Client: My target is the Holliday junction nuclease RuvC, which cuts four-way DNA junctions. Its site is a mostly helical surface with an adjoining loop.

The target sequence is: MSSAKPIRVLAFDTSMTCPGVAIIEVRNRKPTIKALSHVKPNPSRSHAHRAEVIEGWAMMFLDKNCPRDGFDYVVREDFAGKTSTSNYPVLAAWNACERATSRFGLSFDKYWKTPTAKQPQLGIPATTVKSMVAGSGKAEKDELQASVRRMTGYTGEFANFDESDAAAIGLAWLIHEGLIDKPKEDDK

The starting minibinder is: SEENEPFDLFEILDKAKNGDDGDETKRKFRNALRYWMKKIARYLREALEQEPKPKYRKILDTVESLLKILKNPGLSIEEQLEVLRKLLASY

Here is the predicted structure of the unmutated complex.
């Protein structure tokens, strides 16, 4: 009862195929998973239709789970596209999630790699998430999920890797902000 | 839980009904509700096509009913909002 207000992170693993979302709370530097979700838009539908599905999913998730005082961080993984054509699906999914979060007065945080960086990235790189949370930028998805469980004490089900990836993004951000510790080597 | 969703809408509707809000504010509110419910309905329909979720079916049926009210050209904005308030008050 005398606990300070927790730090709260909303994290998206944003894709057109199967985006995931996680809410992580931090109390006394210990992270816990408070909510998880994912959606699988029908791949036979247009990108616009799928983006509307993603927007509706994010809006419903936030309606159920957004705390009255919002989140301290709203974060996402950066994308790695080589052409504007190959990036269109992920950017449409980004826009859908931005539309949903903006309805709740939320804005995505930008990732500042260092305090002296000349410009931010729009999300945290996937290799950085893996390095911070699983100890290797080359970590496999099952290794990353296992580390998410160890860090948070989560014993529930992850419906798929997209939910645990979303949680990992939130944990990586918290490590980057100095709000939780990296996993200890002997915890592996 | 799943019942938390109408609480926010009910509070917003109560403010609009009880304030000195003009027709423009009511129109903006009604349009925001339609937008919100339309997006949620699309998600719920997609999710239900993939697997049965009884809670999602219940929510979708409610949202579809509310959308019919909000799209009914035979009701004024005031009438649409009043029917919504009555439905939410029976909650």
């Amino acid at each position: 009862m005398s606990s300070a207000k927790p730090i709260r992170v909303l994290a998206f693993d944003t894709s057109m195929t199967c985006p995931g979302v996680a809410i992580i709370e931090v109390r006394n530097r210990k992270p816990t998973i408070k909510a998880l979700s994912h959606v699988k838009p029908n791949p036979s539908r247009s990108h616009a239709h799928r983006a509307e599905v993603i927007e509706g999913w994010a809006m419903m998730f936030l309606d159920k789970n957004c705390p009255r005082d919002g989140f301290d961080y709203v974060v996402r993984e950066d994308f790695a596209g080589k052409t504007s054509t190959s990036n269109y699906p992920v950017l449409a999914a980004w826009n859908a999630c931005e539309r949903a979060t903006s309805r709740f007065g939320l804005s995505f945080d930008k990732y500042w790699k260092t305090p002296t960086a000349k410009q931010p990235q729009l999300g945290i790189p996937a290799t950085t998430v893996k390095s911070m949370v699983a100890g290797s930028g080359k970590a496999e998805k099952d290794e990353l999920q296992a580390s998410v469980r160890r860090m948070t004490g989560y014993t529930g089900e992850f419906a798929n890797f997209d939910e645990s990836d979303a949680a990992a993004i939130g944990l990586a951000w918290l490590i980057h902000e100095g709000l939780i510790d990296k996993p200890k080597e002997d915890d592996k | 839980s799943e019942e938390n969703e109408p609480f926010d809408l009910f509070e917003i509707l109560d403010k609009a009904k009880n304030g000195d809000d003009g027709d423009e504010t009511k129109r903006k509110f009604r349009n925001a509700l339609r937008y919100w419910m339309k997006k949620i309905a699309r998600y719920l329909r997609e999710a239900l096509e993939q697997e049965p979720k009884p809670k999602y079916r219940k929510i979708l049926d409610t949202v579809e009913s509310l959308l019919k009210i909000l799209k009914n050209p035979g009701l004024s904005i005031e009438e649409q909002l009043e029917v919504l308030r009555k439905l939410l008050a029976s909650y």

How do they meet?

Consultant: Mainly through the binder's second helix, which lies across the target's Glu52, Val53, Glu55, Met59 and Met60 and reaches its loop at Asn42. However plausible they sound, all structures and binding effects here are computed, not measured. Each variant is compared with the parent sequence, meaning the best design so far.

Client: True or false: changing binder Glu46 to Lys would favor binding.

Consultant: False; it is predicted to disfavor binding strongly. Glu46, on the second helix, hydrogen-bonds to the target's His49 and Asn42 backbone and rests against its Val53. With lysine, the binder has no reliable placement. A positive side chain that cannot accept those hydrogen bonds probably suits this spot poorly.

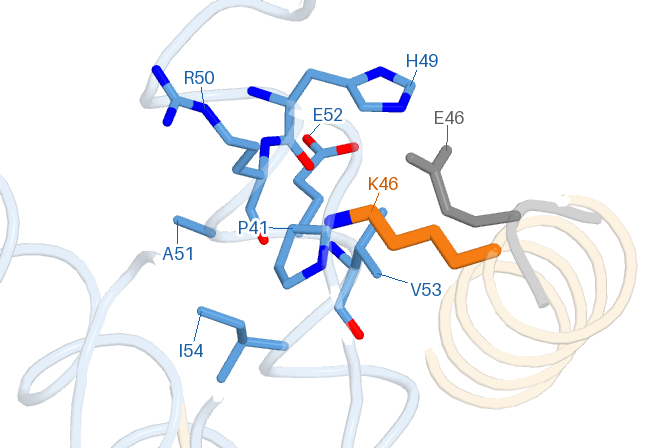
Binder Glu46 to Lys is overlaid on the parent's pose near target His49 and Val53, with the old side chain gray, the new one orange and target residues blue. Dashes in these pictures mark polar contacts in a single prediction; the description keeps to bonds found in a majority of the models.

Client: I wonder how changing binder Glu5 to Asn affects recognition of the target.

Consultant: Predicted recognition looks essentially the same. Neither residue makes a lasting target contact from this loop position, and Glu5 stays.

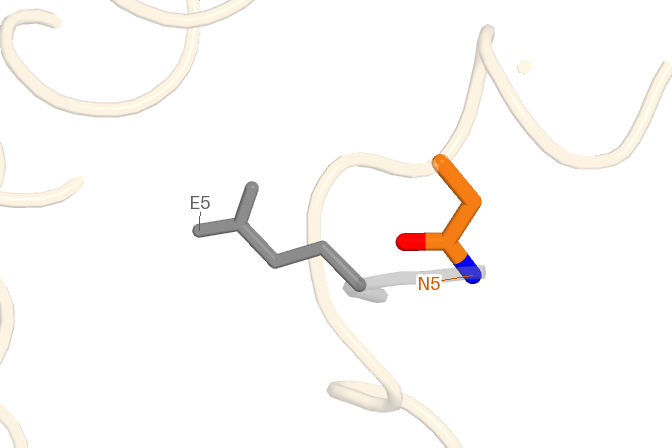
Binder Glu5 to Asn is shown in overlay, with no target residue close enough to draw.

Client: Up, down, or flat: how does binder Arg42 to Glu affect binding?

Consultant: Down, and sharply, in the prediction. Arg42, on the second helix, lies against target His49, Glu52 and Val53, forming a salt bridge with Glu52. The variant finds no convincing docking arrangement, plausibly because its new negative charge faces that same glutamate.

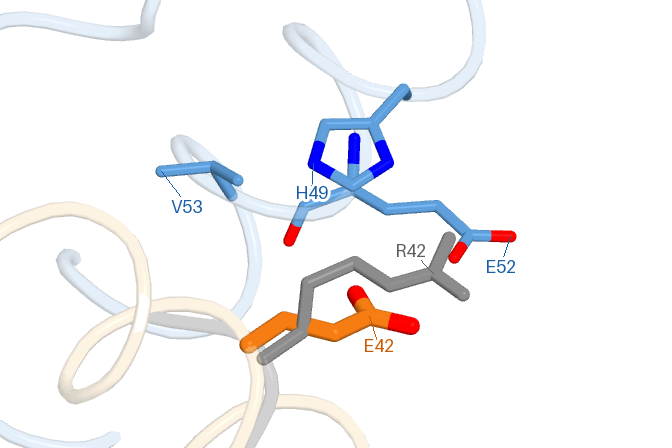
Binder Arg42 to Glu is overlaid on the parent's pose beside target His49, Glu52 and Val53.

Client: True or false: binder Glu46 to Asp would favor binding.

Consultant: True, by a large predicted margin, and this becomes the parent sequence. Aspartate keeps the same contacts with target Asn42, His49 and Val53. Binder Glu49 and Gln50 gain contacts with target Asn42, while binder Tyr56 leaves target Met60. My inference is that an acid one carbon shorter draws the helix closer to the target loop.

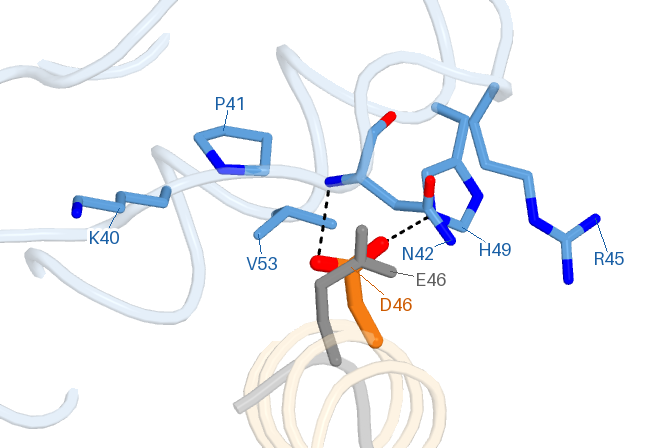
Binder Glu46 to Asp is shown with target Asn42, Arg45, His49 and Val53.

Client: What does binder Pro6 to Asp do for recognition?

Consultant: Modelled recognition is about the same, so Pro6 stays. This loop proline only grazes target Arg103, whereas aspartate forms a salt bridge with it. Such a pair may gain little over interacting with water.

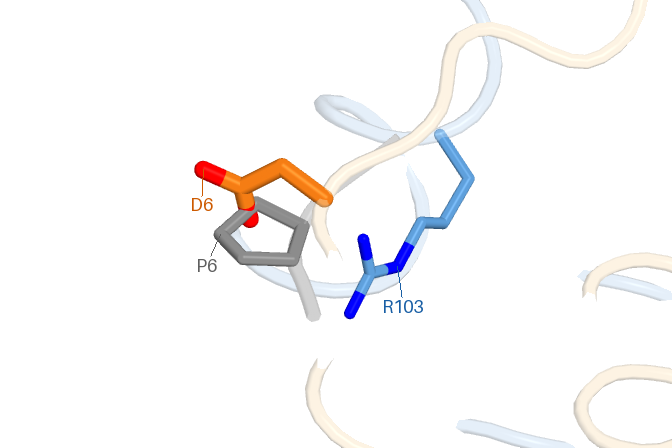
Binder Pro6 to Asp is shown beside target Arg103.

Client: Up, down, or flat for binder Trp36 to Met?

Consultant: Up, in predicted binding, and the change is kept. Both residues sit against target Met59 and Asp63 from the second helix. Two hydrogen bonds disappear elsewhere, from binder Tyr35 to target Arg103 and from binder Glu49 to target Asn42. Flexible methionine may fit more easily than a bulky ring, but the contacts alone do not explain the gain.

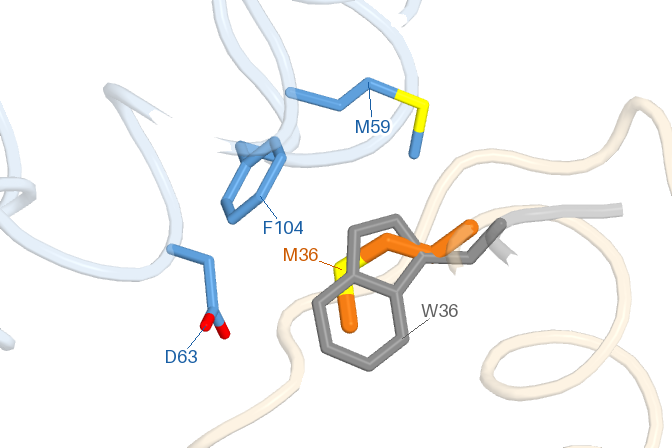
Binder Trp36 to Met is shown with target Met59, Asp63 and Phe104.

Client: True or false: binder Asn4 to Asp would favor binding.

Consultant: False; binding is expected to be unaffected. Either loop residue only brushes target Arg103, so the added charge apparently finds no firm partner. Asn4 stays.

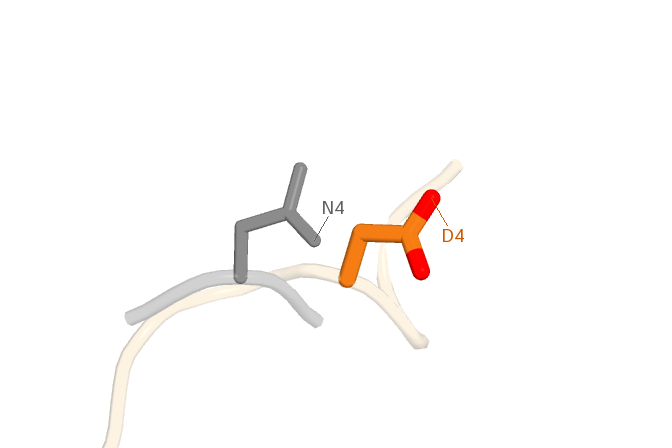
Binder Asn4 to Asp is shown in overlay, with no target residue near enough to appear.

Client: Could you help me understand the effect of binder Arg42 to Ile on recognition?

Consultant: Predicted recognition improves, and Ile42 joins the parent sequence. It gives up arginine's salt bridge with target Glu52 and its contacts with target His49, but still nestles against Glu52 and Val53. Binder Glu49 also regains its hydrogen bond to target Asn42. Positive charge is therefore dispensable here: compact hydrophobic packing seems to serve better, and glutamate's trouble was probably its own charge.

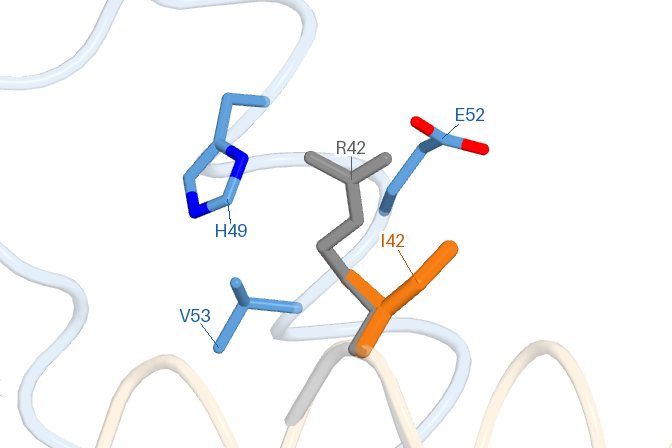
Binder Arg42 to Ile is shown with target His49, Glu52 and Val53.

Client: Does binder Leu9 to Phe send binding up, down, or leave it flat?

Consultant: Flat, as modelled, so Leu9 stays. This first-helix position keeps its backbone-to-backbone hydrogen bond with target Arg103, which needs no particular side chain. Leucine's contact with target Phe104 is lost, and binder Lys17 comes near the like-charged target Arg68, without evident net cost.

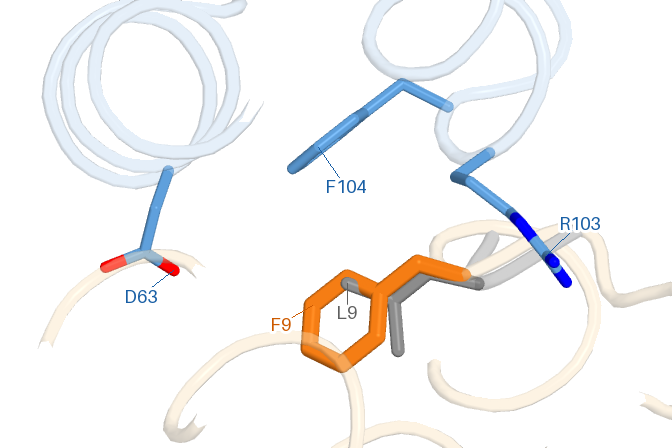
Binder Leu9 to Phe is shown with target Asp63, Arg103 and Phe104.

Client: True or false: binder Tyr35 to Glu would favor binding.

Consultant: False; it is predicted to disfavor binding. From the second helix, Tyr35 hydrogen-bonds to target Glu55 and Arg99 and lies against target Glu55, Met59 and Arg103. Glutamate forms a salt bridge with Arg103, but loses the rest and puts a negative charge beside Glu55. This mixed-charge patch seems to prefer a neutral ring with a hydroxyl, and Tyr35 stays.

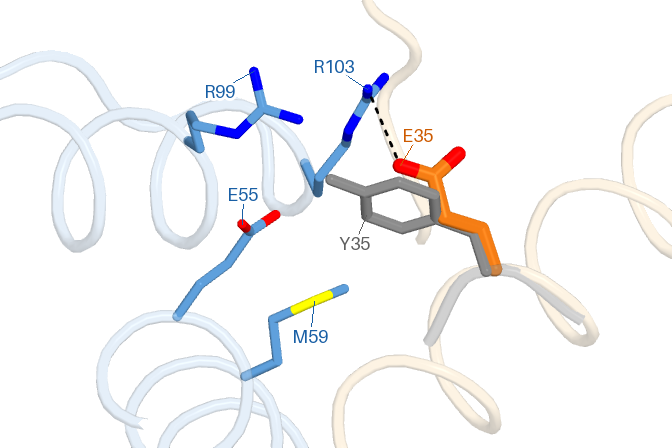
Binder Tyr35 to Glu is shown with target Glu55, Met59, Arg99 and Arg103.

Client: I wonder what binder Glu3 to Asp means for recognition.

Consultant: It looks essentially unchanged in the prediction. Neither acid engages the target consistently from this loop, so shortening it has little to act on. Glu3 stays.

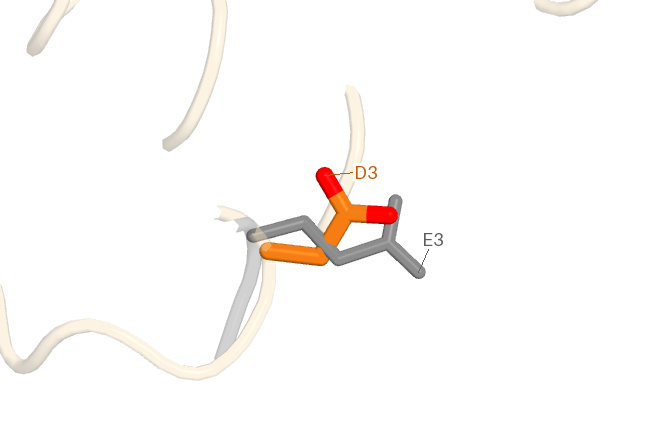
Binder Glu3 to Asp is shown with no target residue within drawing range.

Client: Up, down, or flat for binder Pro6 to Glu?

Consultant: Flat, by prediction. Glutamate, like proline, only skims target Arg103. Neither acid offers an advantage at this loop position, so proline remains.

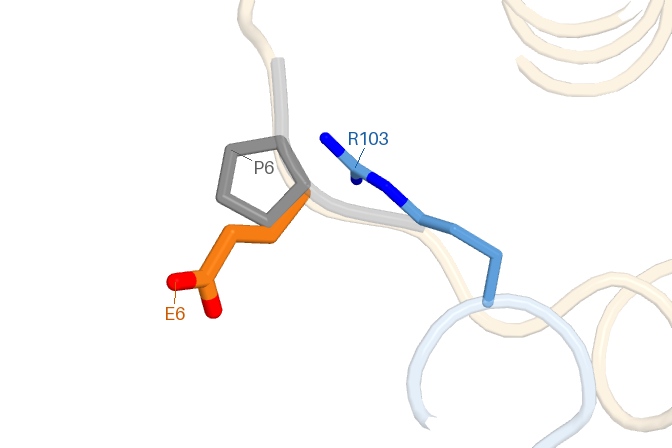
Binder Pro6 to Glu is shown beside target Arg103.

Client: True or false: binder Tyr43 to Arg would favor binding.

Consultant: False; predicted binding is far worse. Tyr43 reaches from the second helix into a largely nonpolar patch of target Val39, Val53, Gly56, Trp57 and Met60. With arginine, the binder docks differently, and the new side chain hydrogen-bonds to the backbone of target Glu177. The original patch probably welcomes a flat ring and accommodates a charge poorly. Tyr43 stays.

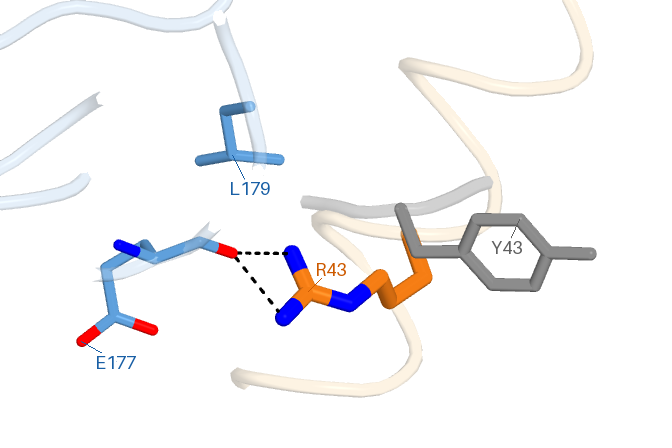
Binder Tyr43 to Arg is shown near target Glu177 and Leu179, with the parent overlaid on the variant's pose.

Client: How would recognition respond to binder Leu84 to Tyr?

Consultant: Computed recognition improves, and the change is carried forward. Leu84, on the fourth helix, has no stable target contact, whereas tyrosine leans on target Asp63 and hydrogen-bonds to it. Binder Asp8, Leu88 and Tyr91 gain contacts with target Gly105, Asp63 and Met60, respectively, although binder Asp14 loses a salt bridge to target Arg68. Tyrosine's reach and hydroxyl may recruit this end of the binder into the interface.

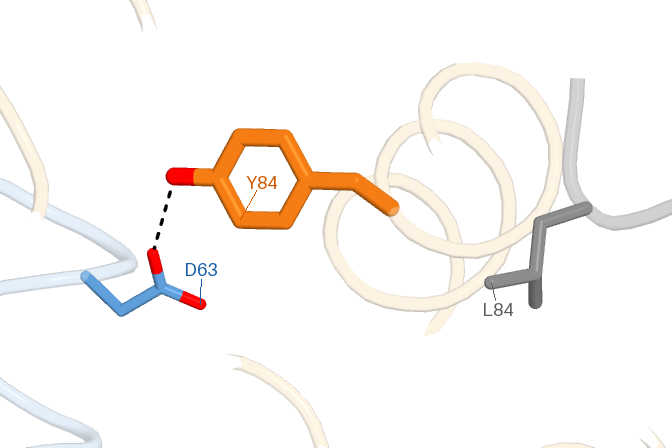
Binder Leu84 to Tyr is shown beside target Asp63, with the parent overlaid on the variant's pose.

Client: Up, down, or flat: how does binder Lys39 to Leu affect binding?

Consultant: Flat, in the prediction, so Lys39 stays. This second-helix lysine forms salt bridges with target Glu52 and Glu55 and touches target Met59, but also sits near the positive target Arg99. Leucine simply rests against both glutamates. Lost attraction and relieved repulsion may roughly cancel.

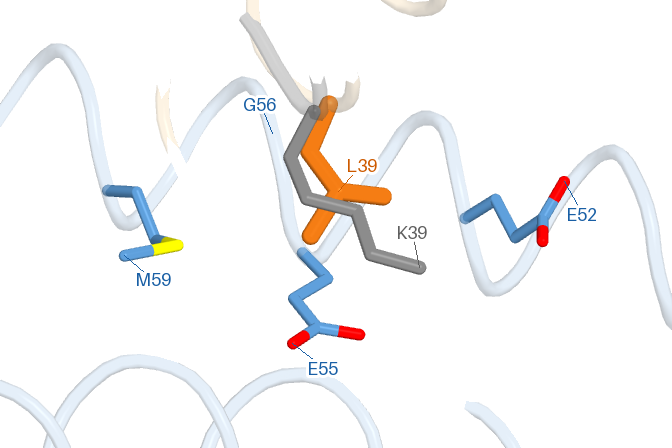
Binder Lys39 to Leu is shown with target Glu52, Glu55, Gly56 and Met59.

Client: True or false: binder Leu88 to Asp would favor binding.

Consultant: False; modelled binding is about the same. Leu88, on the fourth helix, touches target Asp63, while aspartate holds no contact, suggesting that this touch contributes little. Leu88 stays.

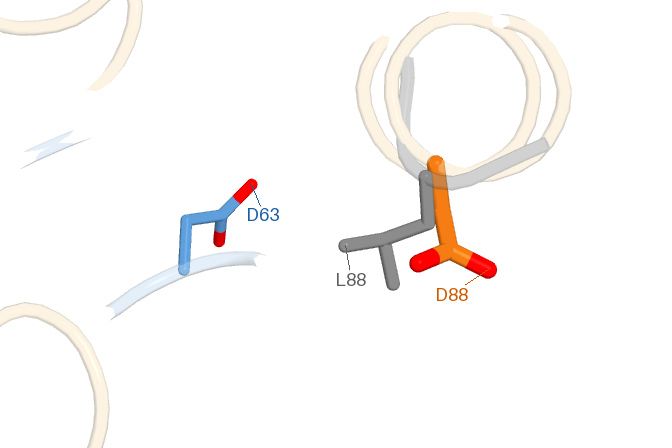
Binder Leu88 to Asp is shown with target Asp63.

Client: I wonder how binder Leu88 to Phe affects recognition.

Consultant: Predicted recognition is essentially the same. Phenylalanine lies against target Lys64 instead of Asp63, apparently trading one minor contact for another. The parent sequence is retained.

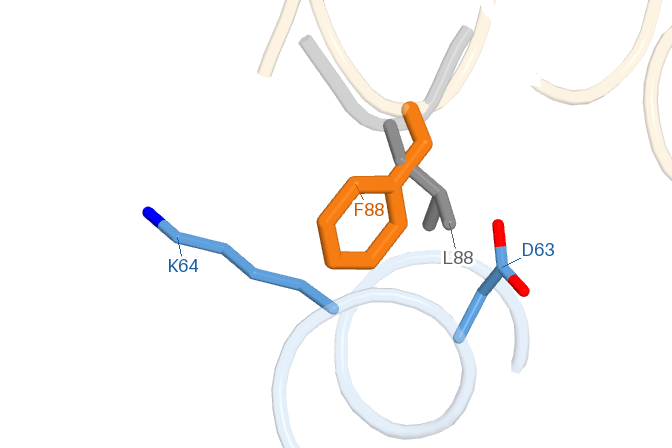
Binder Leu88 to Phe is shown with target Asp63 and Lys64.

Client: Which design ranks best overall?

Consultant: The one combining Glu46 to Asp, Trp36 to Met, Arg42 to Ile and Leu84 to Tyr. Its predicted binding is far better than the start's, and its interface is modelled with confidence.

Its sequence is: SEENEPFDLFEILDKAKNGDDGDETKRKFRNALRYMMKKIAIYLRDALEQEPKPKYRKILDTVESLLKILKNPGLSIEEQLEVYRKLLASY

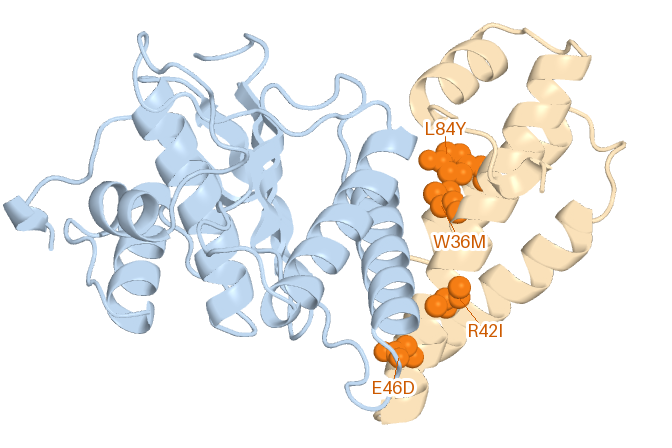
The whole final complex is shown with the target pale blue, the binder pale orange and the side chains that differ from the start as orange spheres.

Client: So what does this target want from a binder?

Consultant: The predictions favor an interface carried by the binder's second helix. They favor tyrosine at 43 for the nonpolar patch around target Trp57 and Met60, and tyrosine at 35 between target Glu55 and Arg99. They prefer a short acid at 46 beside target Asn42 and His49, a compact hydrophobic residue at 42 against target Val53, and methionine over tryptophan at 36. On the fourth helix, tyrosine at 84 adds a hydrogen bond to target Asp63.

They argue against lysine at binder position 46, arginine at 43, and glutamate at 35 or 42, where target acids lie close. The changes at binder positions 3 to 6, 9, 39 and 88 make little predicted difference. Overall, the predictions favor side chains of suitable size and polarity on the central helix over extra salt bridges at the edge.